A nanobody against 6-carboxy-5,6,7,8-tetrahydropterin synthase

A methionine on a helix of 6-carboxy-5,6,7,8-tetrahydropterin synthase marks the spot where a nanobody's CDR2 and CDR3 loops meet on this target. Beside it runs a strand with backbone groups open to hydrogen bonding, and charged residues lie around both.

Target sequence: MSQIRITKQFSFETGHALFGYDGKCRNVHGHSYKLSVTVIGEPITEQGAVKLGMVIDFSDLKKIVKEEVVDVFDHATVFNKNTPHIELAKELMDRGHSVILADYQPTSENMVIDFAAKITARLPKNISLFSLRLQETESSFAEWFASDN

Starting nanobody: QVQLQESGGGLVQPGGSLRLSCAASGFTFSDYGMSWVRQAPGEGREWVSGIDDDSSFIDYADSVKGRFTIARDNVKNTLYLLMDSLKSDDTAVYYCAKGPPLLMSRKLKHIRSWGQGTQVTVSS

Predicted starting complex, target first:
């Protein structure tokens, strides 16, 4: 009957630019993102279960988050493809870079919303996404909580 | 689950043309970027071309630029590669490939699903 939160942390390096922004983030630049993924569920109690005592196997959670987020965003540059940045994306691909063509402005807020949707879709039915924390710099982060949505 | 079936390969003379097709099923085709990758005899796999979900972004390896054309039909769930001005160096097995949503990358490590391939042989 106990609901237990478990958290796994991830890191990735991602470039981006904010088209039309009036500050320094309009320039192409990168961040060392840190992502904390917290899920909630009941530990497995069935005797004989391979995963007895786990909410979710950390290796299974790792696979989900790496496939949906980390392996996609790591060492890639993200642009809003609905802006003139699509032409810069073409230039970067010509030179062998990897690009992410998002339908949104790639702020930490929008990225964490996107990650929440992608991770939630992959979790087992008995496990819920509780929160995400996407740390952009040493002093700044965006958070998503299931209770707020 | 995900199925990718290539067709249209064959034997052709240098300077000739072929049109490859890839029938896709088991996923929402229109949500994903798609790629063609080839493997020549005795070589590693080489990324050839990629196209995003709505064909607004298309990319080619330098070795095929101007000769090959990638296209997709999201109604028929089919990916195409039109190959013109074929050279002996184009002899390879050609694979249809699916990666994650949003990401356009020439790197093979991002490919999550492969077809079985179709043989293209260019010889006189």
């Amino acid at each position: 009957m106990s609901q237990i939160r478990i958290t796994k942390q991830f890191s990735f390096e991602t470039g981006h630019a904010l088209f039309g922004y009036d500050g320094k983030c309009r320039n192409v630049h990168g961040h060392s993102y840190k992502l904390s993924v917290t899920v909630i569920g009941e530990p497995i109690t069935e005797q004989g279960a391979v995963k007895l005592g786990m909410v979710i196997d950390f290796s299974d959670l790792k696979k989900i988050v790496k496939e949906e987020v980390v392996d996609v965003f790591d060492h890639a540059t993200v642009f809003n493809k609905n802006t003139p940045h699509i032409e810069l994306a073409k230039e970067l691909m010509d030179r062998g870079h990897s690009v992410i063509l998002a339908d949104y402005q790639p702020t930490s807020e929008n990225m964490v919303i996107d990650f929440a949707a992608k991770i939630t879709a992959r979790l087992p039915k008995n496990i819920s996404l509780f929160s995400l924390r996407l740390q952009e710099t040493e002093s700044s982060f965006a958070e998503w909580f299931a209770s707020d949505n | 689950q995900v199925q990718l079936q290539e067709s249209g390969g064959g034997l052709v003379q240098p300077g000739g043309s072929l049109r490859l097709s890839c029938a896709a099923s088991g996923f929402t085709f229109s949500d994903y970027g798609m790629s063609w990758v080839r493997q020549a005899p005795g070589e590693g796999r080489e990324w050839v071309s990629g196209i995003d979900d709505d064909s607004s972004f298309i990319d080619y390896a330098d070795s095929v630029k101007g000769r090959f054309t990638i296209a997709r039909d999201n109604v028929k769930n089919t990916l195409y590669l039109l190959m013109d001005s074929l050279k002996s160096d184009d002899t390879a097995v050609y694979y249809c490939a699916k990666g994650p949503p949003l990401l356009m990358s020439r790197k093979l490590k991002h490919i999550r699903s492969w077809g079985q391939g179709t043989q293209v042989t260019v010889s006189s």

That methionine is the target's M93, which initially touches binder residues F57, D59, M104 and R106. Numbering is sequential along each chain and follows no antibody scheme. All structures and binding outcomes here are computed, and none is measured. Each variant is compared with its parent, the best design up to that point.

1. The mutations are F to I at position 57 and K to L at position 107. F57 rests against the target's I86, A89, K90, M93 and L101, while K107 only grazes its S98. Predicted binding is greatly reduced, and the parent stays. The variant cannot be placed reliably on the target, so its contacts offer no explanation, though isoleucine may cover the patch less well than a ring.

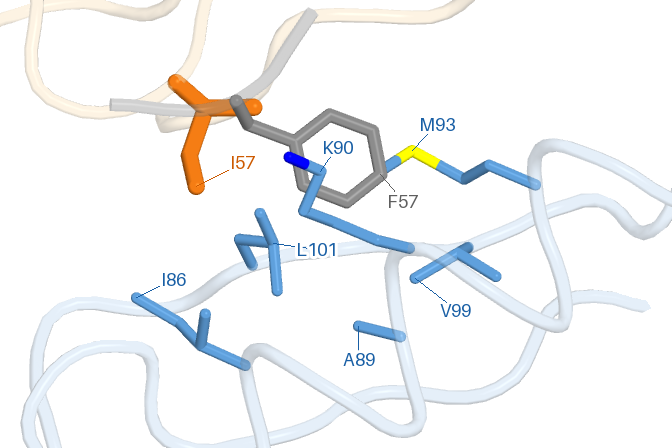
F to I at position 57 among target I86, A89, K90, M93 and L101, with the old side chain gray, the new one orange and target residues blue. Dashes in these pictures mark polar contacts in a single prediction; the text goes by what most predictions agree on, which may be fewer bonds.

2. This variant changes D to N at position 52 and I to T at position 58. D52 forms a salt bridge with target K81, and I58 has no lasting contact. It ranks higher and becomes the parent. N52 lightly brushes target K81 and L101, while T58 makes no steady contact. Since the binder's D53 and D54 also pair with that lysine, the charge at 52 may be surplus, but either mutation could account for the gain.

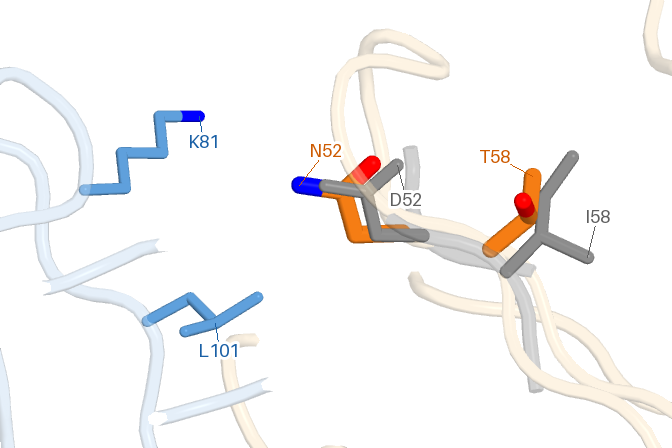
D to N at position 52 and I to T at position 58, with target K81 and L101.

3. R to L at position 106 accompanies R to H at position 112. R106 lies against target M93 and D94, hydrogen bonding to the former's backbone and pairing with the latter's charge; R112 touches target E67 and bonds to its backbone. The modelled interface deteriorates sharply, and neither mutation is kept. L106 loses touch with the target, and H112 retains only packing. The missing polar bonds probably outweigh new contacts with target E68 and K118.

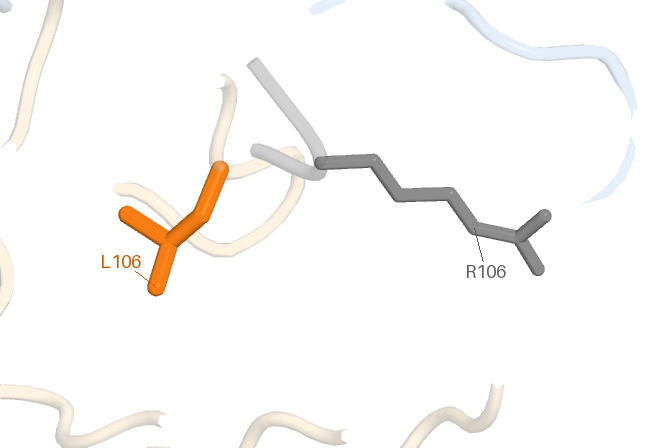
R to L at position 106, with the old binder laid onto the new pose and no target residue near enough to draw.

4. Here the mutations are L to Q at position 102 and S to Y at position 105. L102 leans on target I100 and pairs backbone to backbone with target L101, while S105 touches and hydrogen bonds to target S98. The variant comes out far behind in the prediction and is dropped. Q102 keeps the backbone bond without the packing, and Y105 finds no stable partner, perhaps because its ring is too bulky here.

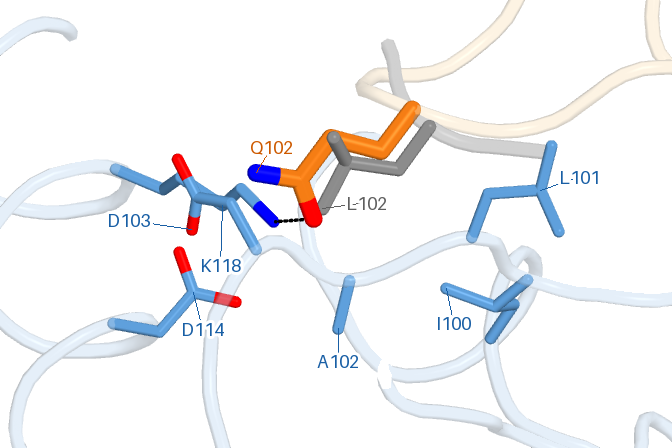
L to Q at position 102, near target I100, L101, D114 and K118.

5. L to Q at position 102 now comes with S to T at position 105, replacing the same residues along the target's S98, I100 and L101. Predicted binding is improved, and both mutations carry forward. Q102 keeps its backbone pairing and adds a hydrogen bond to target K118, while T105 preserves serine's contacts. Only position 105 separates this variant from the previous one, so threonine is clearly favored over tyrosine, probably because its small side chain still fits against the strand.

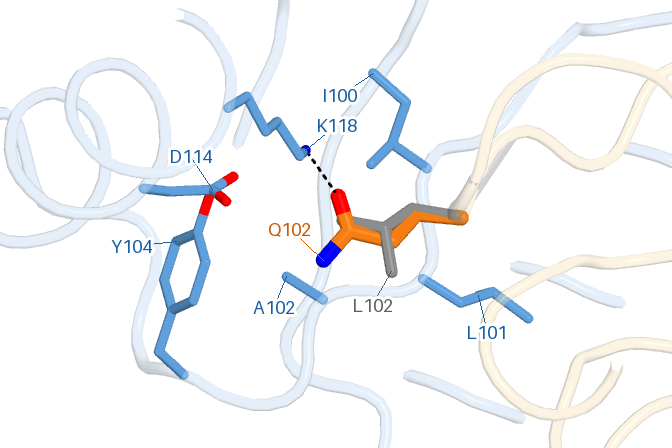
L to Q at position 102, with target I100, L101, Y104 and K118.

6. The variant carries T to Q at position 105 and R to K at position 112. The old residues touch and hydrogen bond to target S98 and E67, respectively. It is expected to be a much weaker binder, so the parent stands. Q105 keeps the hydrogen bond but loses the packing, and K112 no longer holds the target. A looser fit at either position could be responsible.

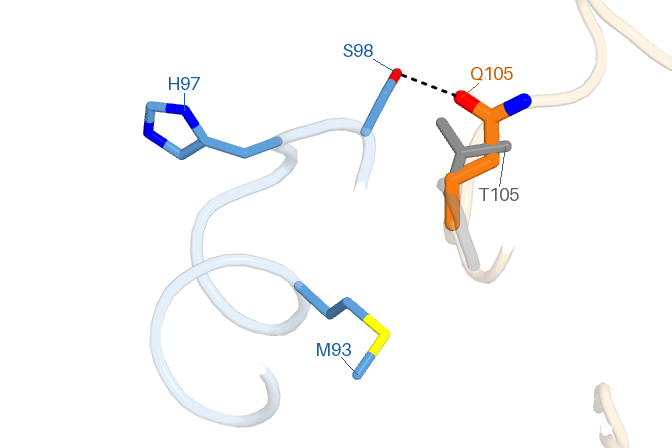
T to Q at position 105, beside target M93, H97 and S98.

7. D to N at position 54, F to I at position 57 and P to N at position 100 come together. On the target, D54 pairs with K81, F57 covers the patch around M93, and P100 touches V72. The variant ranks far lower and is set aside. N54 loses the salt bridge and I57 misses target A89 and K90, although N100 still meets the valine. Lost charge pairing and thinner packing plausibly both contribute.

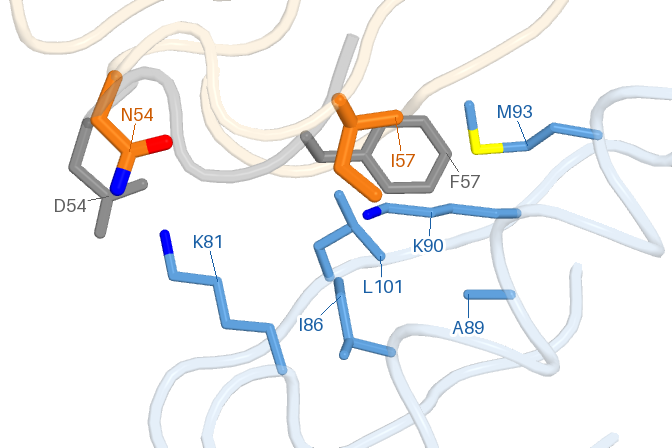
F to I at position 57 and D to N at position 54, with target K81, I86, M93 and L101.

8. The mutations are G to L at position 99, K to R at position 109 and I to V at position 111. None of the old residues touches the target consistently. The variant comes out ahead in the prediction and becomes the parent. The new residues make no steady contact either, and the binder's R112 loses its packing against target E67. The contacts do not explain the gain; an effect on CDR3 shape is one possibility.

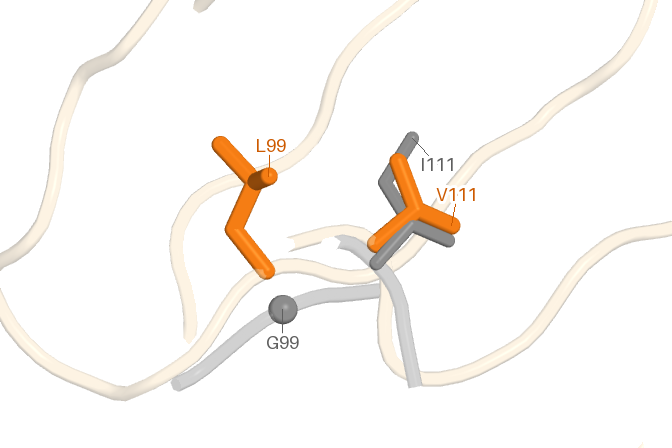
G to L at position 99 and I to V at position 111, with no target residue near enough to draw.

9. F to Y at position 57 is combined with T to Y at position 105. F57 occupies the patch around target M93, and T105 bonds to target S98. Predicted binding falls steeply, leaving the parent in place. No dependable pose emerges. Tyrosine at 105 is already disfavored in variant 4, so the added hydroxyl at 57 cannot be judged separately.

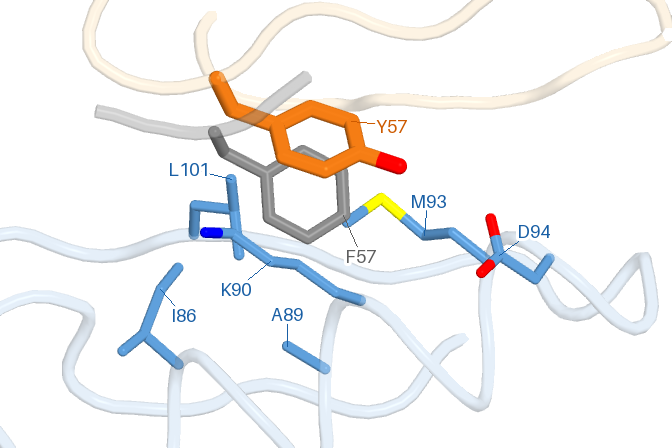
F to Y at position 57, among target I86, K90, M93, D94 and L101.

10. This variant has F to E at position 57 and R to K at position 106. Both old residues touch target M93, and R106 also forms a salt bridge with target D94. It ranks much lower and is discarded. E57 pairs with target K90 but gives up packing on target A89 and M93, while K106 makes only hydrogen bonds to the backbone. The new salt bridge seems a poor exchange for the lost contacts, especially with a charge beside nonpolar side chains.

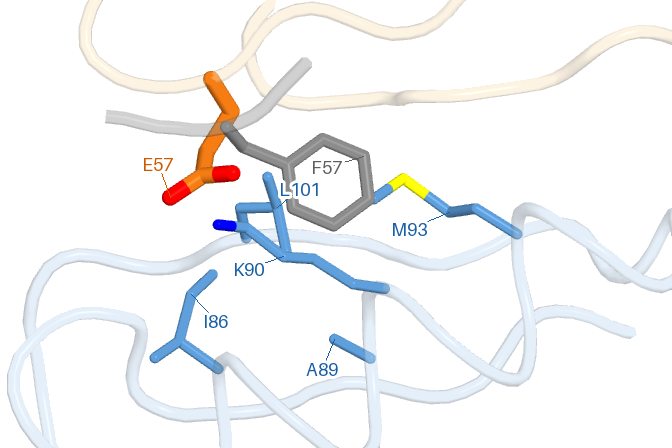
F to E at position 57, with target I86, A89, K90, M93 and L101.

11. F to W at position 57 joins T to L at position 105. The parent's ring spans target I86, A89, K90, M93 and L101, and its threonine bonds to target S98. A far weaker binder is expected, and the parent remains. The pose is too uncertain to read, though tryptophan may be oversized and leucine has no hydroxyl to offer.

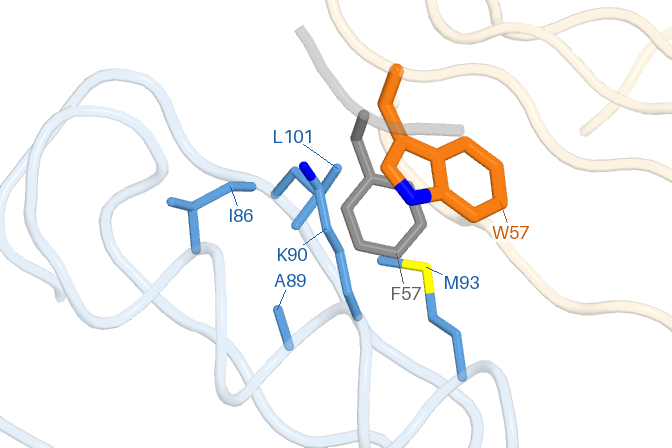
F to W at position 57, beside target I86, A89, K90, M93 and L101.

12. The mutations are G to T at position 33 and D to T at position 59. G33 has no steady contact; D59 pairs with target K90 and touches M93, but sits near the target's negative D94. The modelled interface improves, and both mutations are kept. T59 still touches the methionine, T33 stays out of contact, and the binder's M104 gains packing against target V99. Relief of charge repulsion may outweigh the salt bridges lost by binder positions 59 and 106, though position 33 could also contribute.

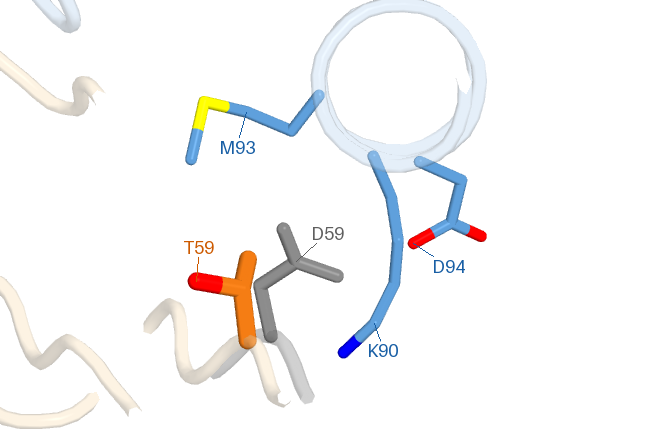
D to T at position 59, near target K90, M93 and D94.

13. L to F at position 103 is paired with M to Y at position 104. L103 touches target V72, while M104 nestles among target M93, V99 and L101 and bonds to the V99 backbone. The variant falls far behind in the prediction and is not retained. Both new residues preserve those contacts, yet the binder's F57 loses target M93 and its T58 loses a backbone hydrogen bond to target K90. The larger side chains may push CDR2 out of position.

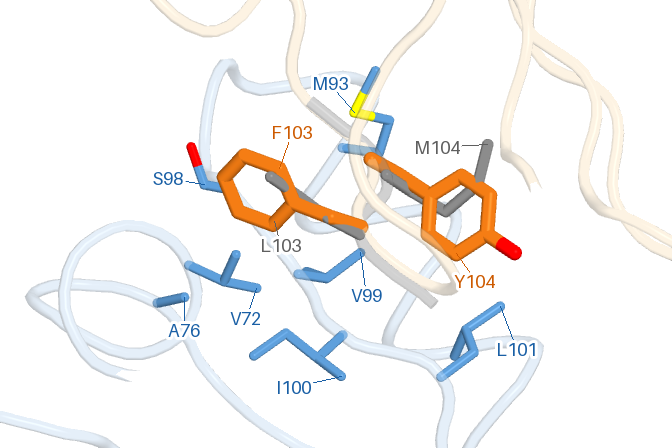
M to Y at position 104 and L to F at position 103, with target V72, M93, S98, V99 and L101.

14. The variant combines F to Y at position 57, R to F at position 106 and H to A at position 110. F57 covers its usual patch, R106 bonds to the target's M93 backbone, and H110 skims target D71. Predicted binding is sharply reduced, and the parent is kept. Y57 misses target I86 and A89, F106 rests on target M93 and G96 without a hydrogen bond, and A110 makes no lasting contact. The losses at 57 and 106 seem the likelier causes.

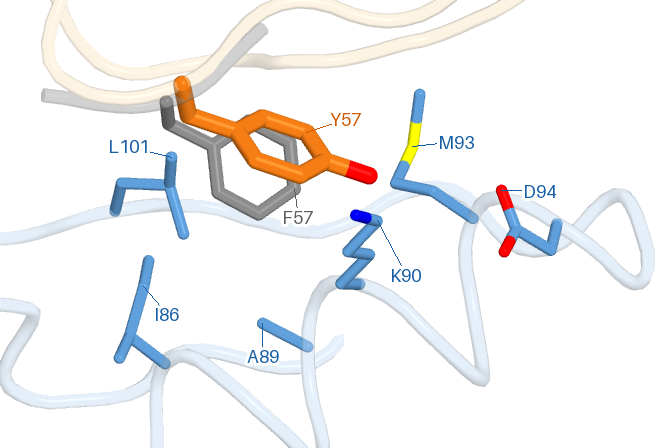
F to Y at position 57, with target I86, A89, K90, M93 and L101.

15. F to V at position 57, L to G at position 103 and R to W at position 112 are made together. The old residues meet the target's M93 patch, V72 and E67, respectively. The variant ranks far below the parent, which stays. V57 no longer reaches target A89 or M93, G103 leaves target V72, and W112 packs without arginine's hydrogen bond. These losses probably add up.

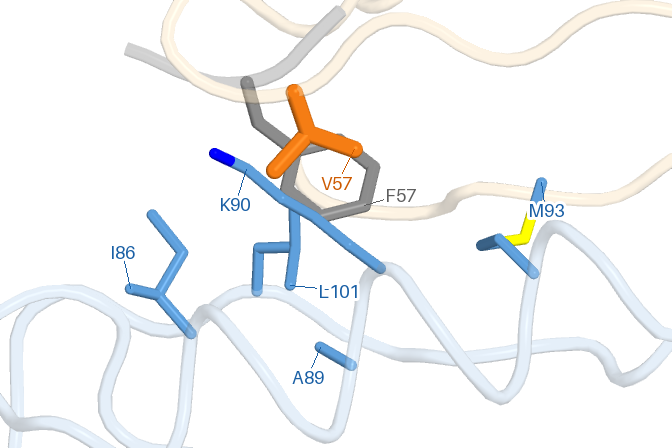
F to V at position 57, among target I86, A89, K90, M93 and L101.

The best design overall is variant 12, which also carries the mutations of variants 2, 5 and 8. It ranks far above the start, and its interface is predicted with confidence.

Final nanobody: QVQLQESGGGLVQPGGSLRLSCAASGFTFSDYTMSWVRQAPGEGREWVSGINDDSSFTTYADSVKGRFTIARDNVKNTLYLLMDSLKSDDTAVYYCAKLPPQLMTRKLRHVRSWGQGTQVTVSS

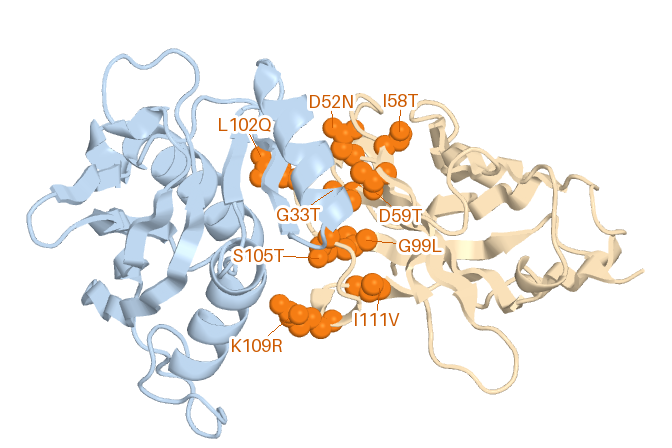
The final complex, with the target pale blue, the binder pale orange and side chains that differ from the start as orange spheres.

The predictions favor a binder that covers the target's M93 and L101 with well-fitted nonpolar side chains: phenylalanine at 57 and methionine at 104, with W47 and T59 also touching M93. Every replacement of F57 ranks far lower, although each comes with other mutations. In CDR3, the backbones of residues 102 and 104 pair with the target strand, Q102 reaches target K118, and P100 and L103 cover target V72. Position 105 suits a small hydroxyl side chain facing target S98.

Around this core, the favored design keeps D53 and D54 against target K81, K65 against target D94, and arginines at 106 and 112 that bond to the target backbone. It has neutral polar residues at 52 and 59, so not every salt bridge needs preserving. The predictions argue against tyrosine at 105 and, less directly, against an acid near target D94, aromatic rings at 103 and 104 together, and giving up F57 or either of those arginines.